Client: How does this nanobody sit on its target, a GspC N-terminal domain-containing type II secretion protein from a Poribacteria bacterium?

Target: MDTPRPSEPYRLLGTILASNGNSPPRAIIQTTAGHQTHLVTTGDNLDAETKIVDIQHRQVTLSTNGKQRTLRLDIRF

Starting nanobody: QLQLVESGGGLVQAGGSMRLSCAASRNIIDLLFGWHRQAPGKQRELVAKILDIETLYADSVKGRFTISRDNTKNTVYLQMNSLKVEDTAVYYCAAFDITTGESYWGQGTQVTVSS

Predicted complex (target, then binder):
């Protein structure tokens, strides 16, 4: 009966899909608190419980403790 | 380490068009670019952003504004069509370096849309 349910701690700033090279896709993810930025690829951990599962155009799939969720490209910059 | 210089602003009649340019002082391949605007008495808002080929627009400008980039000229553009009086603002070019995490801002260019 305490604090409200936490909001999403991450926002998606951009994605870089298979471009002119054989590089894996990458995403730019920012923490909603403190504005820390992570450049990540599929399989990377954002924190001890959260992993990048998939990176697609304008969206990223995360898994936190085995539960998946989707970040969509955020209008903020 | 990175300088951004906006140009192309000025006075335009409602219904008209204008193209803003943002010239970067170095290669822009690893930069996320955004055009922001701030009208008098309002908070600054993102208008459009581009990373590689991925773009995003504010709802208020969709279908009227187009962001694009020319990597050979280290320049990002904002094509503004069907301009409205409410588009009047100072427009800022901003860049985010995806490798360092640093942000950079231009000094802004005034766009004034008269009825």
């Amino acid at each position: 009966m305490d604090t409200p349910r936490p909001s999403e701690p991450y926002r998606l700033l951009g994605t870089i899909l298979a471009s002119n090279g054989n590089s894996p896709p990458r995403a730019i993810i920012q923490t909603t608190a403190g504005h820390q930025t992570h450049l990540v690829t599929t399989g990377d951990n954002l924190d001890a419980e959260t992993k990048i599962v998939d990176i697609q155009h304008r969206q990223v799939t995360l898994s936190t403790n085995g539960k998946q969720r989707t970040l969509r490209l955020d209008i903020r910059f | 380490q990175l300088q951004l210089v906006e140009s192309g602003g000025g006075l335009v009649q409602a219904g008209g068009s204008m193209r803003l340019s943002c010239a970067a002082s170095r290669n822009i391949i690893d930069l996320l670019f955004g055009w922001h605007r701030q009208a008098p008495g309002k908070q600054r808002e993102l208008v459009a952003k581009i990373l590689d080929i991925e773009t995003l627009y504010a709802d208020s400008v969709k279908g009227r504004f187009t962001i694009s980039r020319d990597n050979t000229k280290n320049t990002v553009y904002l094509q503004m069509n069907s301009l409205k009086v409410e588009d009047t603002a100072v427009y800022y070019c901003a860049a985010f370096d995806i490798t360092t995490g640093e942000s950079y801002w231009g000094q802004g260019t005034q766009v004034t849309v008269s009825s």

Consultant: CDR2 supplies the hydrogen bonds: K49 to the backbone of target L13, D74 and R76, E54 to target T15 and R58, and T55 to target R58. Binder L51 covers target G14 to I16, and binder L56 meets target L73 and I75. Binder L32, H36, L46, A94 and F96 surround the target's last residue, F77. Numbering is sequential along each chain. Every structure and outcome here comes from computation rather than experiment.

Client: Give me a call on L51F/E54D: keep, cut, or indifferent?

Consultant: Cut; predicted binding worsens, and no reliable placement emerges. Phenylalanine may crowd the target's G14 to I16 strand, or the shorter aspartate may fall short of target T15 and R58.

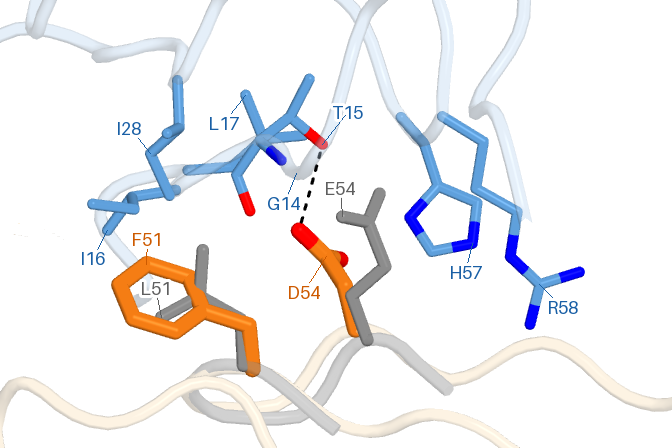
L51F/E54D near target G14 to L17 and R58, with old side chains gray, new ones orange and target residues blue. Each close-up shows one of several predicted models, with close polar atoms joined by dashes; the text goes by what most predictions agree on, which may be fewer bonds.

Client: If we make F33M/T99Y, do we lose affinity?

Consultant: No, we likely gain it, and this becomes the working design. Y99 in CDR3 lies against target L39, where threonine made no lasting contact, while position 33 only grazes target F77 either way. That suggests the ring helps, though the changes come together and binder E54's hydrogen bonds also shift.

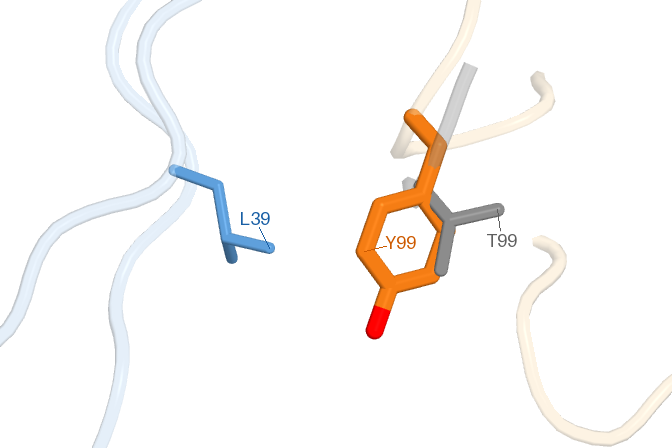
T99Y beside target L39.

Client: Does Y57S/S103T still hold onto the target as well as before?

Consultant: Yes, and even better in the prediction, so both carry forward. Binder position 57 still just brushes target I75 and 103 has no stable contact, so neither explains it directly. Elsewhere, binder E54 regains its bonds to target T15, and binder K49 settles against target I75.

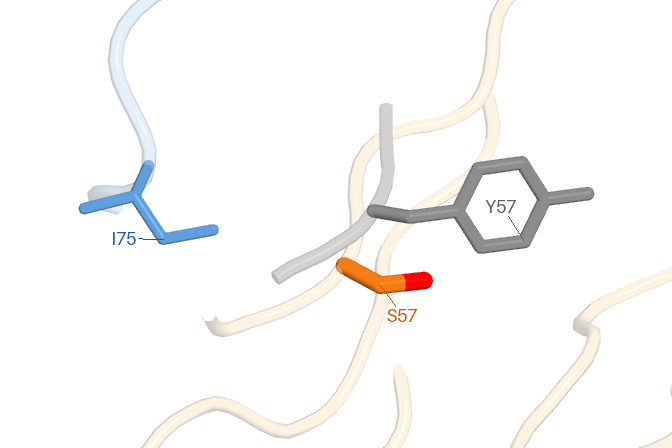
Y57S beside target I75.

Client: What happens to binding with L32R/Y99T?

Consultant: It likely drops sharply, with no dependable docking. Arginine puts a charge where CDR1's L32 lay against target F77, and losing Y99 removes its contact with target L39 and the hydrogen bond it now makes to target R26. The start docks with T99, so I suspect the arginine more.

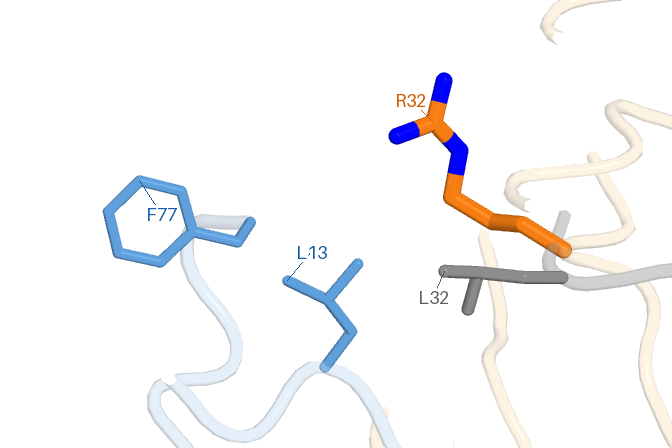
L32R near target L13 and F77.

Client: Is D52E/S57D bad news for binding?

Consultant: No, it's predicted to be neither good nor bad, and the working design stays. Either acid at CDR2 position 52 rests on target I16, and binder position 57 remains peripheral.

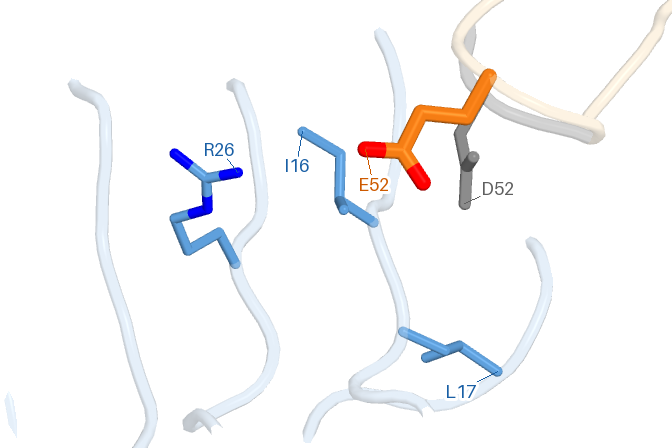
D52E near target I16, L17 and R26.

Client: Is L51S/E54H neutral as far as binding goes?

Consultant: No, it's predicted to be very detrimental, and the placement becomes uncertain. Serine offers the target strand little nonpolar surface, and histidine probably cannot reproduce glutamate's bonds to the backbone of target T15 and R58.

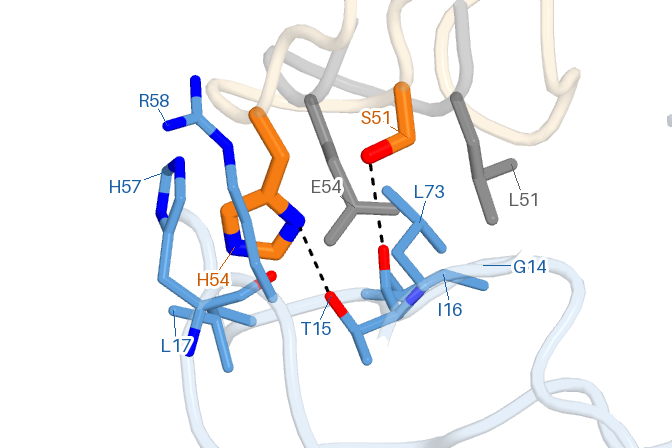
L51S/E54H near target G14 to L17 and R58.

Client: Your call on S57Q/Y99L: keep, cut, or indifferent?

Consultant: Cut; modelled binding worsens. Neither new side chain holds steadily to the target. Leucine is hydrophobic, yet it loses tyrosine's contact with target L39 along with the bond to target R26, which plausibly explains the decline.

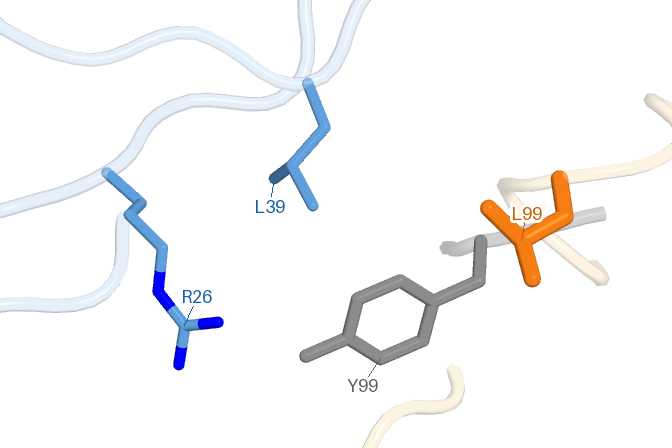
Y99L near target R26 and L39.

Client: If we make A95G/Y99W, do we lose affinity?

Consultant: Yes, predicted affinity falls. Tryptophan still reaches target L39 but makes no bond to target R26, hinting that tyrosine's hydroxyl matters. Glycine might also loosen CDR3.

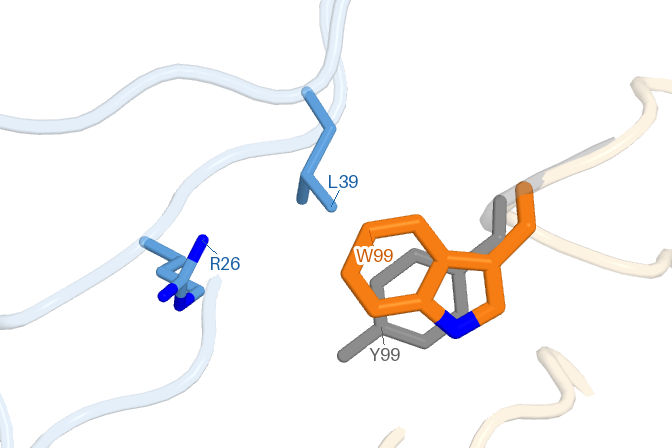
Y99W near target R26 and L39.

Client: Does D52S/F96W hold on as well as the working design?

Consultant: No, it's expected to hold on far less well, with no clear binding arrangement. Tryptophan may be too bulky where CDR3's F96 meets target T37 and F77, and serine removes the acid beside target I16. Either could be responsible.

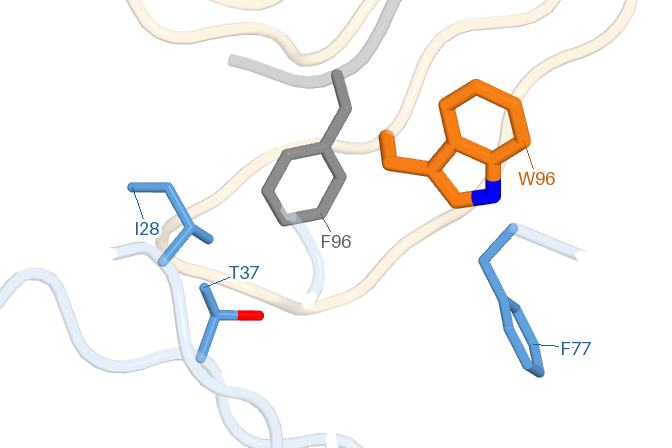
F96W near target I28, T37 and F77.

Client: What happens to binding with D52L/A58S?

Consultant: It likely goes down a lot. L52 still rests on target I16, and S58 skims target I75 as alanine did. Binder K49 leaves target I75, but the contacts hardly explain so large a fall; the lost negative charge may matter.

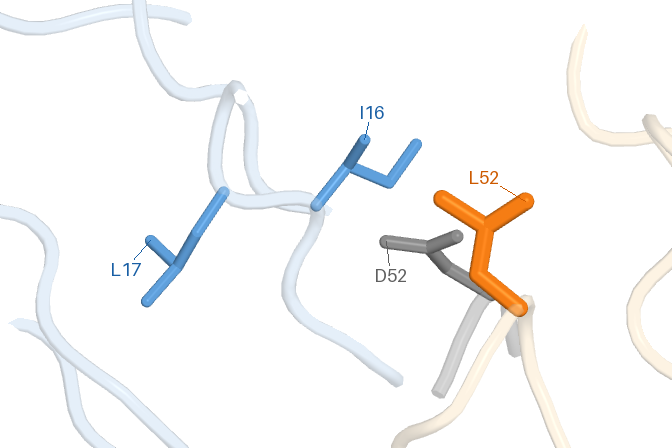
D52L near target I16 and L17.

Client: Would G34D/L51I be bad news?

Consultant: Yes, very bad news for predicted binding, with no trustworthy placement. G34 in CDR1 lies just within reach of target F77, so aspartate may force a charge into a tight, nonpolar space. Isoleucine's branching could also fit the target strand poorly.

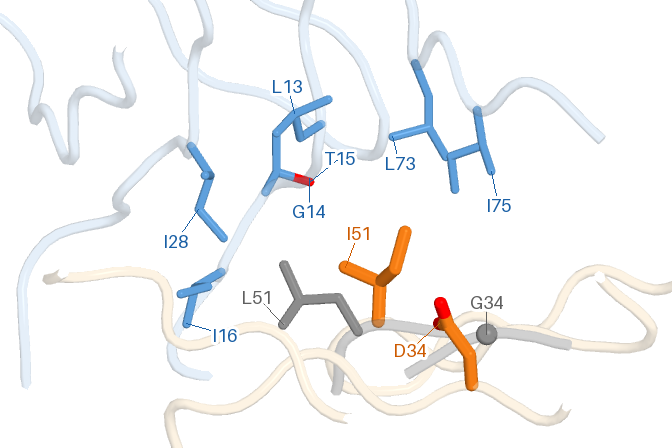
G34D/L51I near target L13 to I16, L73 and I75.

Client: Is G34F/L56P neutral?

Consultant: No, it's computed to be highly detrimental, and the complex is again ill-defined. Phenylalanine may take room that target F77 needs, while proline could distort CDR2 where leucine covered target L73 and I75.

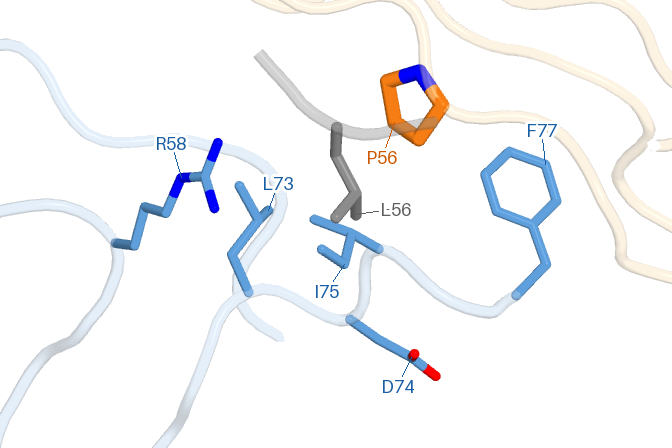
L56P near target L73, D74 and I75.

Client: Keep, cut, or indifferent on A58L/F96L?

Consultant: Keep; predicted binding improves greatly, making this the working design. L96 lets go of target T37 but stays on target F77, and binder L32 now reaches target L13. The smaller side chain may let the surfaces seat more closely. Binder L58 only brushes target I75, though it may share the credit.

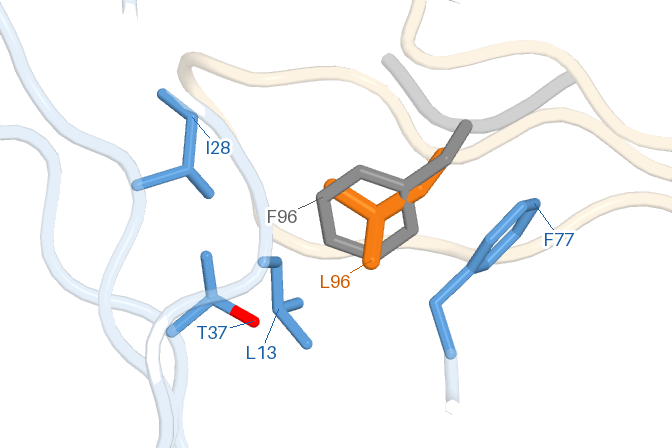
F96L near target L13, I28, T37 and F77.

Client: If we make E54F/L96I, do we lose affinity?

Consultant: Yes, computed affinity falls steeply. F54 touches only target H57, giving up glutamate's bonds to target T15 and R58, and binder Y99 loses its bond to target R26. I96 still meets target F77, so the missing glutamate is the likelier cause.

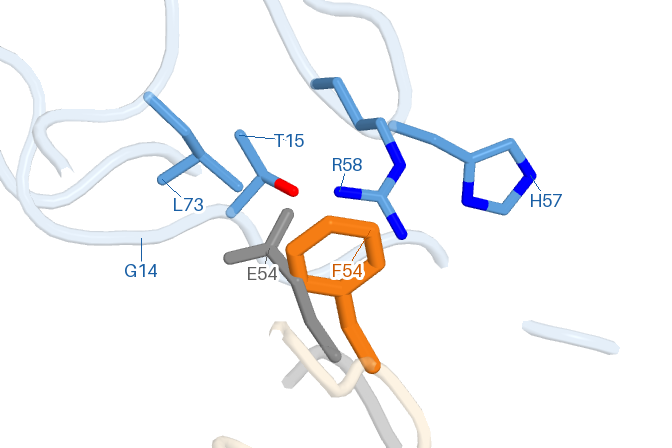
E54F near target T15, H57 and R58.

Client: Does D52V/L58M still hold onto the target as well?

Consultant: No, it's predicted to hold on much less well. Both positions keep their contacts, although binder L32 slips off target L13. Every design lacking an acid at binder position 52 fares far worse, which points to charge, but each also carries a second change.

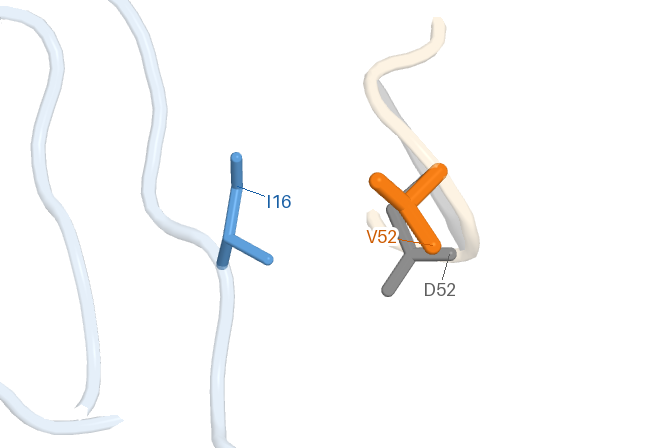
D52V beside target I16.

Client: What happens to binding with L96F/T103Y?

Consultant: It likely goes down. Y103 in CDR3 lies against target F77 and bonds to its backbone, and F96 recovers target T37, yet binder L32 loses target L13. That fits a preference for leucine at 96, and shows that added contacts need not improve a design.

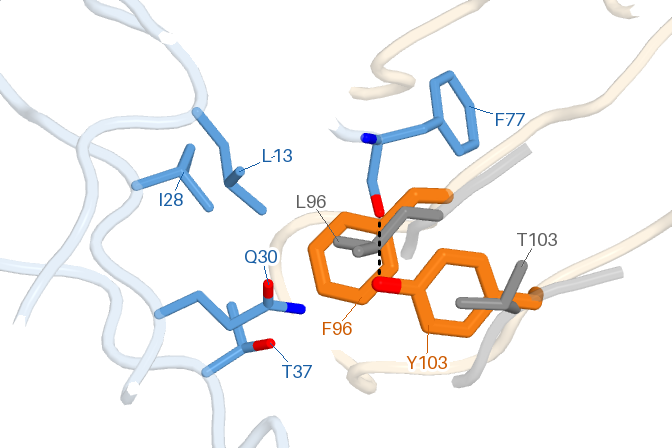
L96F/T103Y near target L13, T37 and F77.

Client: Which design comes out best?

Consultant: The one carrying F33M/Y57S/A58L/F96L/T99Y/S103T, which has a confidently modelled interface and is predicted to bind far better than the start.

Its sequence: QLQLVESGGGLVQAGGSMRLSCAASRNIIDLLMGWHRQAPGKQRELVAKILDIETLSLDSVKGRFTISRDNTKNTVYLQMNSLKVEDTAVYYCAALDIYTGETYWGQGTQVTVSS

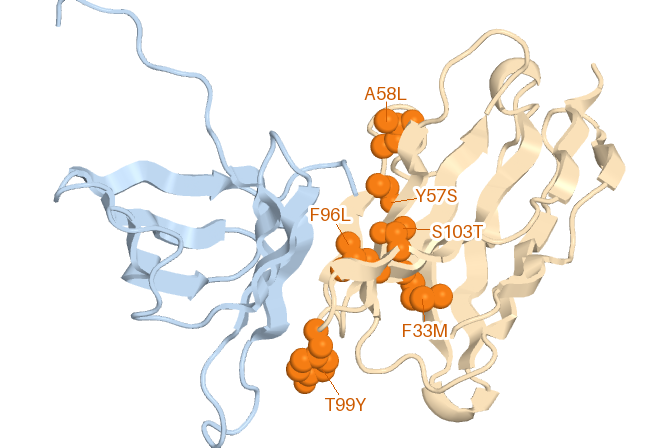
The whole final complex, with the target pale blue, the binder pale orange and side chains that differ from the start as orange spheres.

Client: So what does this target want from a binder?

Consultant: The predictions favor a CDR2 that hydrogen-bonds to the target's backbone through K49 and E54, with an acid at 52 and leucines at 51 and 56 covering target I16, L73 and I75. Around target F77 they favor modest nonpolar side chains: binder L32, L46, A94 and L96. Tyrosine suits binder position 99, where it engages both target L39 and R26.

They disfavor charge or extra bulk at binder positions 32, 34 and 96, proline at 56, removing the acid at 52, and replacing L51, E54 or Y99. Because the changes come in pairs, each single-position preference is an inference.